Designing a small binder against the 4VR domain protein of Pyrodictium

A tyrosine, with its broad ring and hydrogen-bonding hydroxyl, sits on a helix beside an exposed strand in the 4-vinyl reductase (4VR) domain-containing protein from Pyrodictium. This protein is our target, and the binder is a 63-residue miniprotein.

Target sequence: MSLEAGAKTTYDIKVLTENAILIDRDVIVDIYTGFEKVLRFVGGLLYTASKRAGKLTAERLEKKGILNRENALDLLFWSFTAAGYADRVEIVDVKMGKKDTEVELRLIGTLLGSRLKGRKRPVDQPLAGYIAGWLEHVYGHRVDARETKCAAKGDDSCIFNVKIHGRVGELAKAVGRIYKRTEHTHSLIG

Starting binder sequence: GRRRIRIINYYFPDEGRRTRRRVTIIEEYDDDDDEPVIHIRFDYNVPEDEEGEDSEEEIEEDD

Predicted structure:
């Protein structure tokens, strides 16, 4: 059996590494739990901050000509796995209504959700916010995202519901692109 | 009015596995509106021995 690794990715790793640093995953978890010890509503704060970060990151990549409406989901998913924020990202469901669009995502091996246990509520608010901000910038509609199932609560995986307050015709093209690809490579990096 | 439903299934292999992947696209047209409501569902572990191949079906319903 022969696999052509280069044929399974469409993005240059320099998209991530040009302005990146190496951060221990445990440091991120420790920062989160440190906030939990002093803040009552850490999830809301981190969601909002991460939404801004996602929006600004999408804006920077768009200005570089890397990100556009056609590749928005694909680049986001690739960046999550290539950077190690999740082991895998799957689209489970897309509903394109006349006035809004809903996307259901499954993420496996998330930074917080897969490393925290015994939680009563989902913990991946930074990822939810980042997703919402990224898509809000690209599509120009208000976007809300919520983690509805979370491995930190004991669920089988982390499930995110993404509500886009507008119809996004580009999602049909994104599905066509995903259909033509025989599989997502997890990452050429690992 | 007249309601038209278009159901499209695409299957593709999952190399080295006994499963396939399936994308199901359901387009729902209302009164010949050219902007349908679209539902896309992704199935990642379809058993290889499950009957099915790429298909397109159109169903017309009276409301």
């Amino acid at each position: 059996m022969s696999l052509e690794a280069g044929a399974k990715t469409t993005y240059d790793i320099k998209v991530l590494t040009e302005n990146a640093i190496l951060i221990d995953r445990d440091v991120i978890v420790d920062i989160y739990t440190g906030f939990e010890k002093v803040l009552r509503f850490v999830g809301g704060l981190l969601y909002t901050a991460s939404k801004r970060a996602g929006k600004l990151t999408a804006e920077r990549l768009e200005k570089k000509g890397i990100l556009n409406r056609e590749n928005a989901l694909d680049l986001l998913f690739w960046s999550f796995t290539a950077a190690g924020y999740a082991d895998r990202v799957e689209i489970v469901d897309v509903k394109m209504g006349k006035k809004d669009t809903e996307v259901e995502l499954r993420l496996i091996g998330t930074l917080l959700g897969s490393r925290l246990k015994g939680r009563k509520r989902p913990v991946d608010q930074p990822l939810a916010g980042y997703i919402a901000g990224w898509l809000e910038h690209v599509y120009g509609h208000r976007v809300d995202a919520r983690e509805t199932k979370c491995a930190a609560k004991g669920d089988d995986s982390c499930i995110f519901n993404v509500k886009i307050h507008g119809r996004v015709g580009e999602l049909a093209k994104a599905v066509g692109r995903i259909y033509k690809r025989t599989e997502h490579t997890h990452s050429l990096i690992g | 009015g007249r309601r038209r439903i278009r159901i499209i299934n695409y299957y593709f292999p999952d190399e080295g596995r006994r499963t396939r992947r399936r994308v199901t696209i359901i387009e729902e047209y209302d009164d010949d509106d050219d902007e349908p409501v679209i539902h896309i569902r992704f199935d990642y572990n379809v058993p290889e021995d499950e009957e099915g191949e790429d298909s397109e079906e159109e169903i017309e319903e009276d409301d």

Structures and effects here are all computed, not measured, with each outcome resting on how a prediction rates the interface.

That tyrosine is the target's Tyr179, and binder Phe12 initially rests against it. The binder's third strand pairs with the target's exposed strand, with backbone hydrogen bonds joining binder Ile38, Ile40 and Phe42 to target Met96, Val94 and Val92, respectively. Changes are always in the binder. Each variant is made from and compared with the working design, the best so far, which at first is the starting sequence.

Given Tyr10 to Ile, Ile38 to Met and Ile40 to Met, the model would expect greatly diminished binding. Tyr10, on the first strand, only grazed target Tyr179, while the isoleucines lay against target Met96 and Val94. Methionine is more flexible and less inclined to form strands, which may loosen the pairing, but no reliable complex emerges to check this.

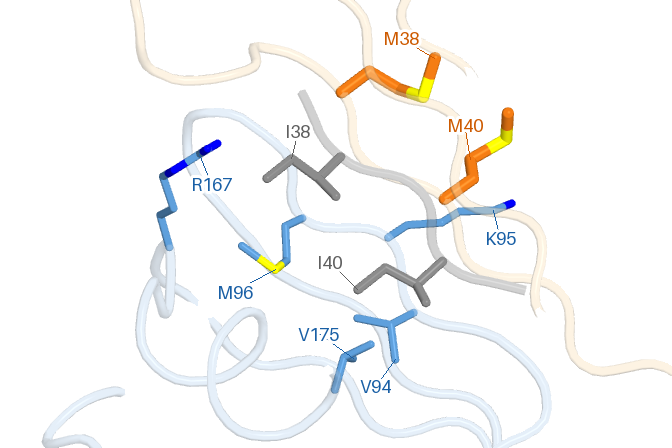
Ile38 to Met and Ile40 to Met overlaid on the earlier pose near Val94 and Met96, with old side chains gray, new ones orange and target residues blue. The close-ups each come from a single predicted structure, whose polar contacts are dashed; the text follows the consensus of the predictions, so the two can differ.

What Glu35 to Trp, Val37 to Ser and His39 to Gln do to predicted binding is weaken it sharply. Glu35, in a loop, lay against target Arg167, Val37 against target Gly97 and Lys98, and His39 hydrogen-bonded to target Asp93. The variant has no dependable placement, and any of the three could be responsible.

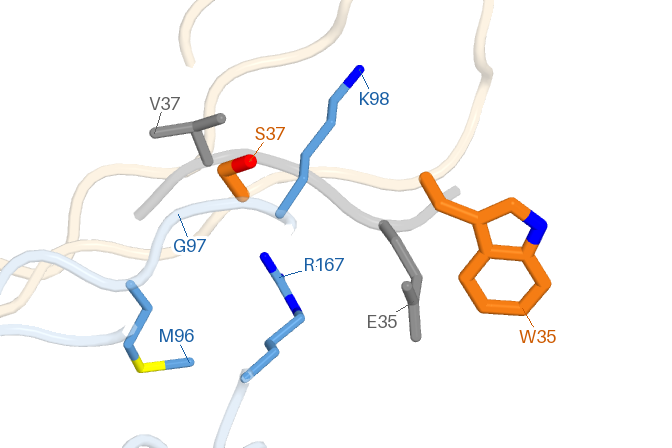
Glu35 to Trp and Val37 to Ser overlaid on the earlier pose near target Gly97, Lys98 and Arg167.

The variant with Tyr10 to Glu and Glu35 to Val is predicted to be a far weaker binder. It puts an acid where a ring brushed target Tyr179 and removes one beside target Arg167. Losing a favorable charge could matter, though the model cannot place this binder with confidence.

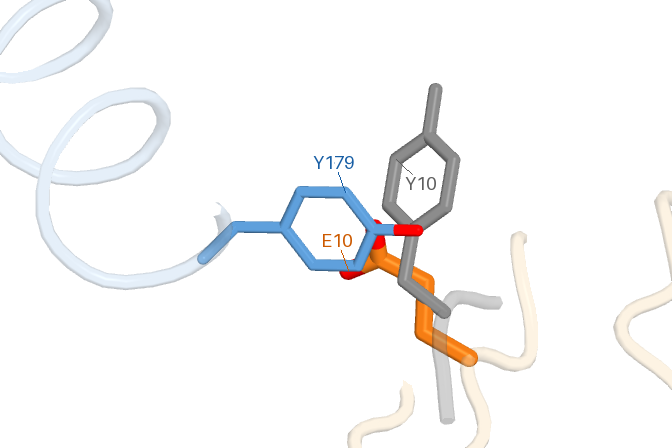
Tyr10 to Glu overlaid on the earlier pose near target Tyr179.

Given Glu35 to Arg, Ile38 to Leu and Ile40 to Phe, the model would expect much poorer binding. No convincing complex forms. Arginine may repel target Arg167, and the strand positions facing target Met96 and Val94 lose their beta-branching, the fork near the backbone that suits an extended chain.

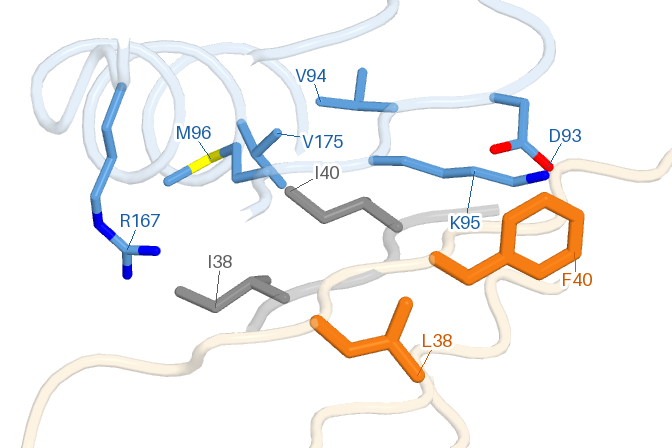
Ile38 to Leu and Ile40 to Phe overlaid on the earlier pose near target Val94, Met96 and Val175.

What Glu35 to Asp, Arg41 to Lys and Asp43 to Glu do to predicted binding is leave it about as is. Every charge is preserved, perhaps explaining the tolerance. The shorter Asp35 only skims target Arg167, and Lys41 remains marginal. Glu43's backbone and binder Arg21 gain hydrogen bonds with target Tyr179, without net benefit, so the working design stays.

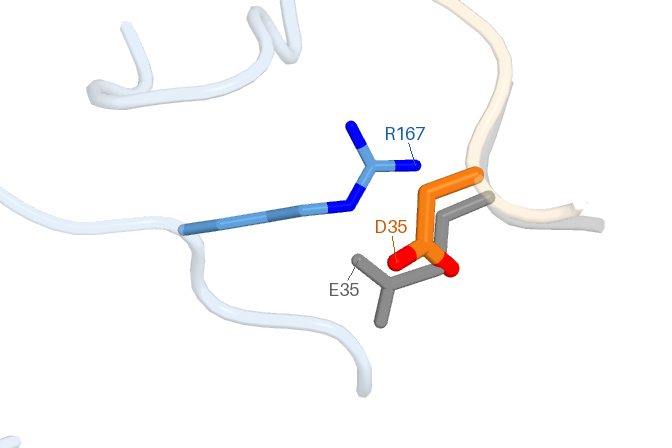
Glu35 to Asp beside target Arg167.

With Asp14 to Lys and Phe42 to Asn, the design is a weaker binder in the model. Asp14, in a loop, had no lasting partner, whereas Phe42 nestled against target Ile91, Val92 and Val175. A small polar amide is a poor substitute on that greasy surface, making it the likelier cause, although the variant's position is uncertain.

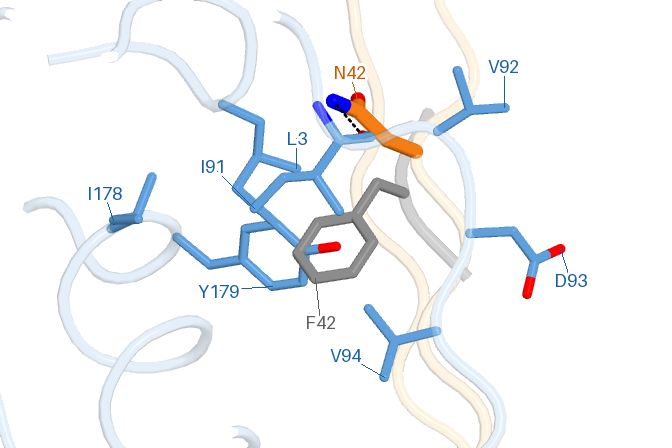
Phe42 to Asn among target Ile91, Val92 and Ile178.

Given Pro36 to Ser, Val37 to Phe and Ile40 to Val, the model would expect binding to fall steeply. Pro36's backbone hydrogen-bonded to target Arg167, and its rigid ring may have held the loop in shape. The other changes add bulk by target Lys98 and trim it by target Val94. Without a trustworthy structure, these effects cannot be separated.

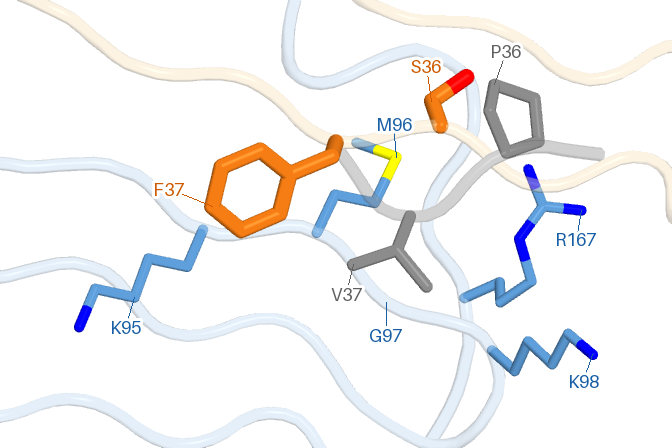
Pro36 to Ser and Val37 to Phe near target Gly97, Lys98 and Arg167.

What Tyr10 to Arg and Arg21 to Val do to predicted binding is strengthen it. Arg21, on the second strand, hardly reached the target, but Val21 settles against target Tyr179, a suitable partner for a compact hydrocarbon. Arg10 makes no lasting contact. The binder also shifts, letting its Asp14 form a salt bridge with target Arg88, though its Arg17 comes near that same positive charge. Both changes enter the working design.

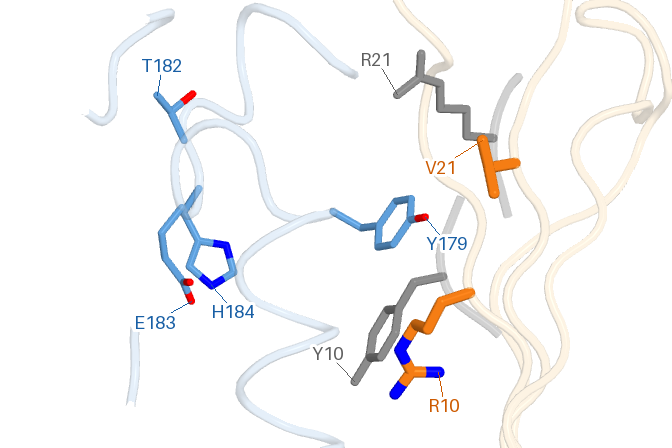
Arg21 to Val and Tyr10 to Arg near target Tyr179, Thr182 and His184.

The variant carrying Asp14 to Tyr, Glu15 to Gln and Tyr44 to Lys is expected to bind more weakly. Removing the two loop acids costs salt bridges to target Arg88 and Lys8. Tyr44, just past the third strand, hydrogen-bonded to target Tyr179 and the backbone of Ile91, whereas Lys44 merely brushes the target's N-terminus. The binder moves, and its new contacts apparently fail to compensate.

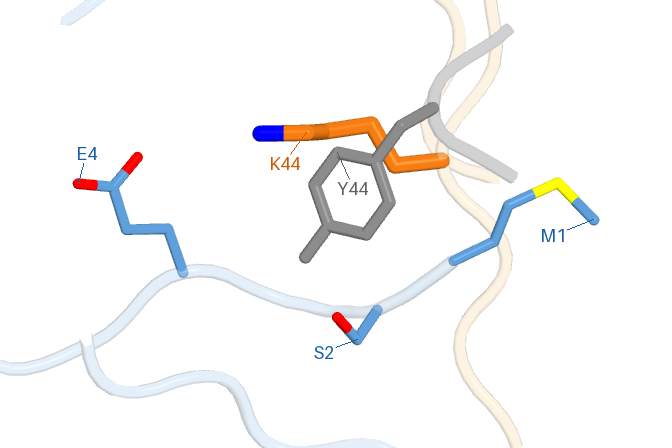
Tyr44 to Lys near target Met1, Ser2 and Glu4, with the old binder overlaid on the new pose.

Given Phe12 to Ile, Val23 to Ile and Val37 to Glu, the model would expect diminished binding. In a shifted complex, position 12 leaves target Tyr179 for target Ser2, and the previously idle position 23 takes over against the ring. Glu37 lies against target Lys98 as valine did, while binder Glu35 loses target Arg167. The rearrangement may matter more than any one side chain.

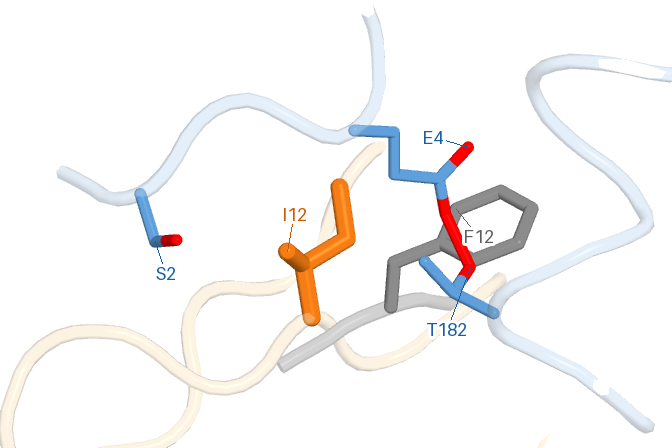
Phe12 to Ile near target Ser2, Glu4 and Thr182, with the old binder overlaid on the new pose.

What Phe12 to Ile, Ile25 to Ala and Arg41 to Lys do to predicted binding is improve it. This time Ile12 stays on target Tyr179 and also reaches target His184. Ala25, on the second strand, and Lys41 make only glancing contacts. Ile12 has now appeared with opposite outcomes, so its value seems to depend on its neighbors. All three changes are carried forward.

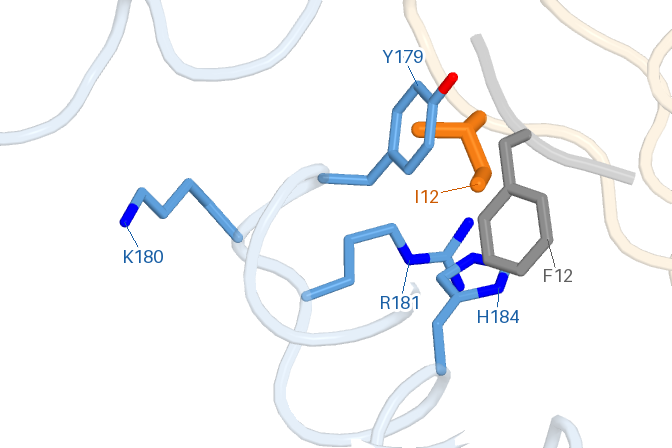
Phe12 to Ile beside target Tyr179 and His184.

With Ile8 to Tyr and Tyr44 to Phe, the design is a weaker predicted binder. Tyr8, on the first strand, finds no partner where isoleucine skimmed the target's tail. Phe44 still lies against target Glu90, but the hydrogen bonds to target Ile91 and Tyr179 vanish, and binder Ile12 slips off Tyr179. This suggests that Tyr44's hydroxyl helps position the binder, though that change is not tested alone.

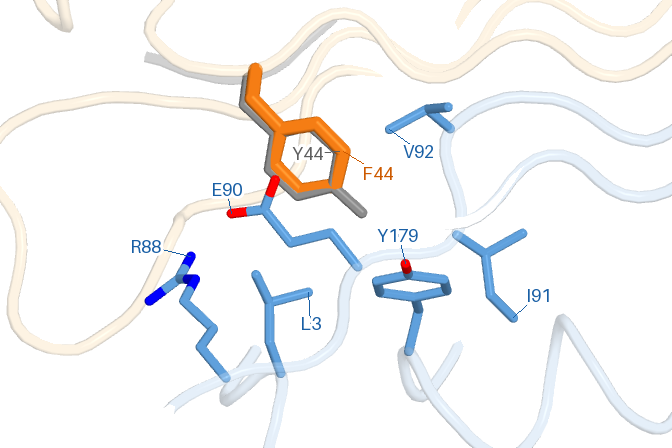
Tyr44 to Phe near target Glu90, Ile91, Val92 and Tyr179.

Given Arg10 to Asn, Glu15 to Trp and Arg17 to Met, the model would expect reduced binding. All three were marginal or awkwardly placed. After a shift, Asn10 hydrogen-bonds to the backbone of target Tyr179, Trp15 lies against target Phe77, Val89 and Ile178, and Met17 removes the like-charge pairing with target Arg88. These look like gains, so the contacts do not explain the loss.

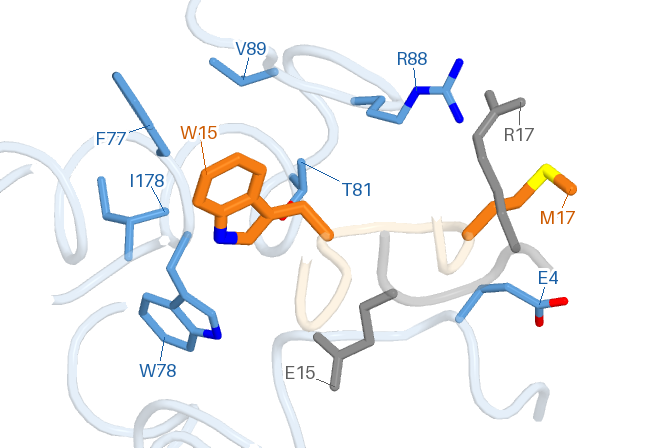
Glu15 to Trp and Arg17 to Met near target Phe77, Arg88, Val89 and Ile178, with the old binder overlaid on the new pose.

What Ile8 to Tyr, Arg10 to Phe and Asp14 to Glu do to modelled binding is weaken it. Tyr8 again has no partner, Phe10 gains contact with target Tyr179 and Lys180, and Glu14 keeps the bridge to target Arg88. However, the binder moves and its Phe42 loses the backbone bond to target Val92. Fraying the strand pairing may outweigh the added packing.

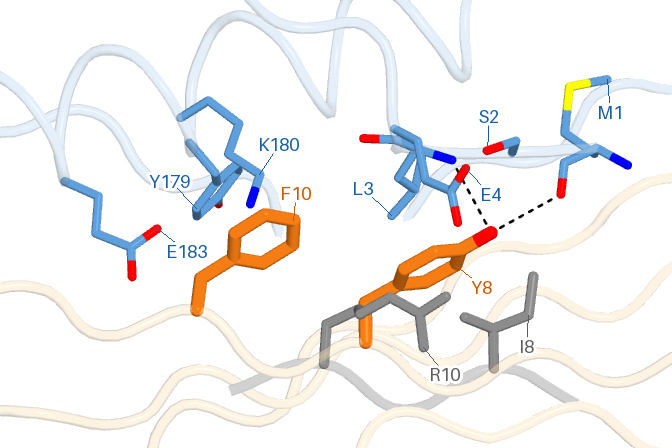
Arg10 to Phe and Ile8 to Tyr near target Leu3, Tyr179 and Lys180, with the old binder overlaid on the new pose.

The variant with Glu15 to His, Ile38 to Tyr and His39 to Glu is a much weaker binder in the prediction. Position 15 contributes little either way, and Tyr38 retains the backbone bond and packing with target Met96. Glu39, though, replaces a hydrogen bond to target Asp93 with a like charge. That repulsion is a plausible cause, and binder Ile40 also loses its packing on target Val94.

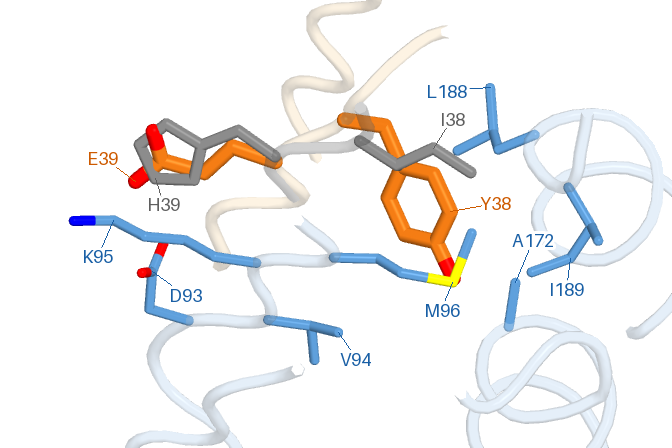
Ile38 to Tyr and His39 to Glu near target Asp93, Lys95 and Met96.

Given Glu28 to Val, Val37 to Glu and Glu50 to Asp, the model would expect improved binding. Positions 28 and 50 have no steady target contact before or after. Glu37 stays against target Lys98, where an acid makes sense, but it also appeared in a weaker variant. The binder shifts so that its Ile8 and Arg10 replace Ile12 on target Tyr179, with Arg10 hydrogen-bonding to that residue's backbone. Which change drives this is unclear, and all three join the working design.

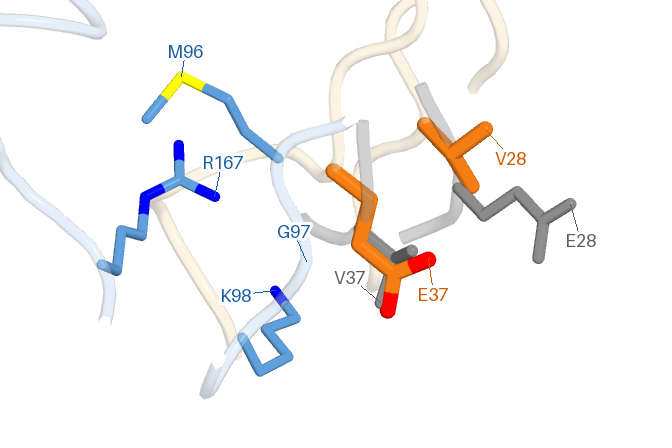
Val37 to Glu and Glu28 to Val near target Gly97, Lys98 and Arg167.

What Ala25 to Ile, Phe42 to Ile and Glu58 to Val do to predicted binding is lower it. Ala25 had come to rest against target Tyr179, but the larger Ile25 does not, and binder Ile8 and Arg10 leave it too. Ile42 keeps its backbone bond yet loses phenylalanine's reach to target Leu3 and Ile178. Position 58 stays clear of the target. Side-chain size at 25 and 42 probably matters.

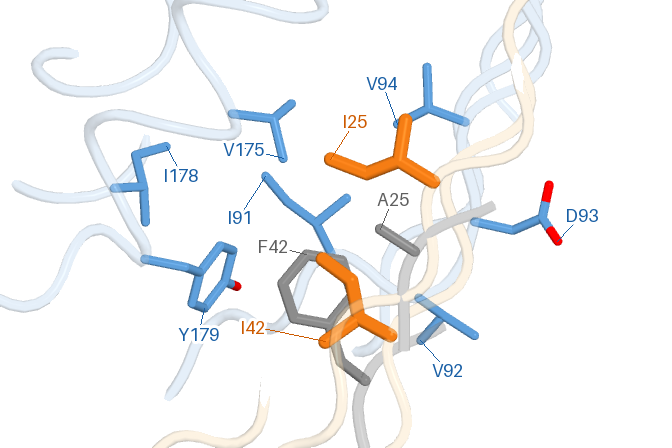
Phe42 to Ile and Ala25 to Ile near target Ile91, Val92, Ile178 and Tyr179.

With Pro36 to Trp, Ile38 to Thr and His39 to Val, the design is predicted to bind far more weakly. These positions engaged target Arg167, Met96 and Asp93, respectively. The changes remove a rigid proline, a hydrophobic side chain and a hydrogen-bonding ring together, and no credible complex remains.

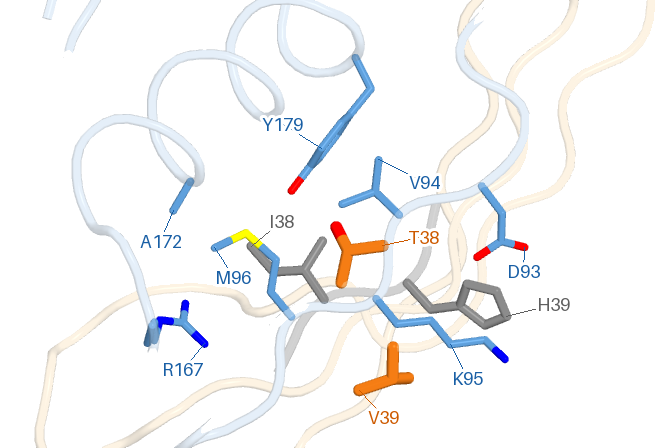
Ile38 to Thr and His39 to Val overlaid on the earlier pose near target Asp93, Lys95 and Met96.

The best design overall, predicted to bind far better than the start and with a confidently modelled interface, combines Tyr10 to Arg, Phe12 to Ile, Arg21 to Val, Ile25 to Ala, Glu28 to Val, Val37 to Glu, Arg41 to Lys and Glu50 to Asp.

Final binder sequence: GRRRIRIINRYIPDEGRRTRVRVTAIEVYDDDDDEPEIHIKFDYNVPEDDEGEDSEEEIEEDD

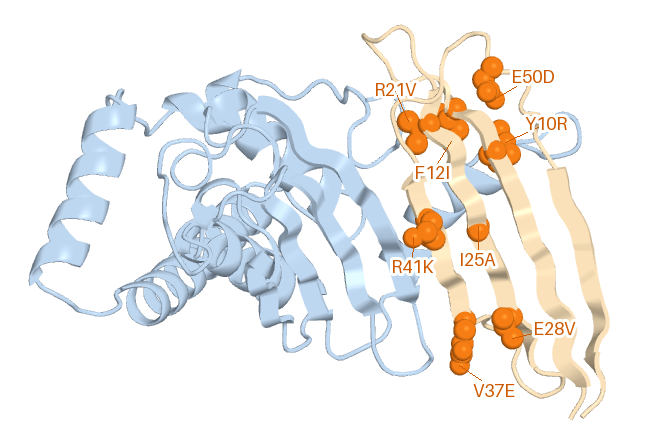
The final complex, with the target pale blue, the binder pale orange and side chains that differ from the start as orange spheres.

The predictions favor a binder strand paired with target Val92, Val94 and Met96. They favor isoleucine at binder positions 38 and 40, histidine at 39 for target Asp93, phenylalanine at 42 for the patch of target Leu3, Ile91 and Ile178, and tyrosine at 44 for its hydrogen bond to target Ile91. Pro36 leads into this strand.

Around target Tyr179, they favor the close fit of binder Ile8, Arg10, Ala25 and hydrogen-bonding Glu27, with hydrophobic Ile12, Val21 and Val23 covering target Leu3 and Ile178. At the edges, binder acids at 14, 27, 33 and 35 meet target Arg88, Lys180, Lys98 and Arg167, respectively.

Because changes always came in groups, each preference is an inference. The predictions argue against an acid facing target Asp93, a smaller side chain at binder position 42, tyrosine at 8, stripping the edge acids, and extra packing gained at the expense of the strand pairing.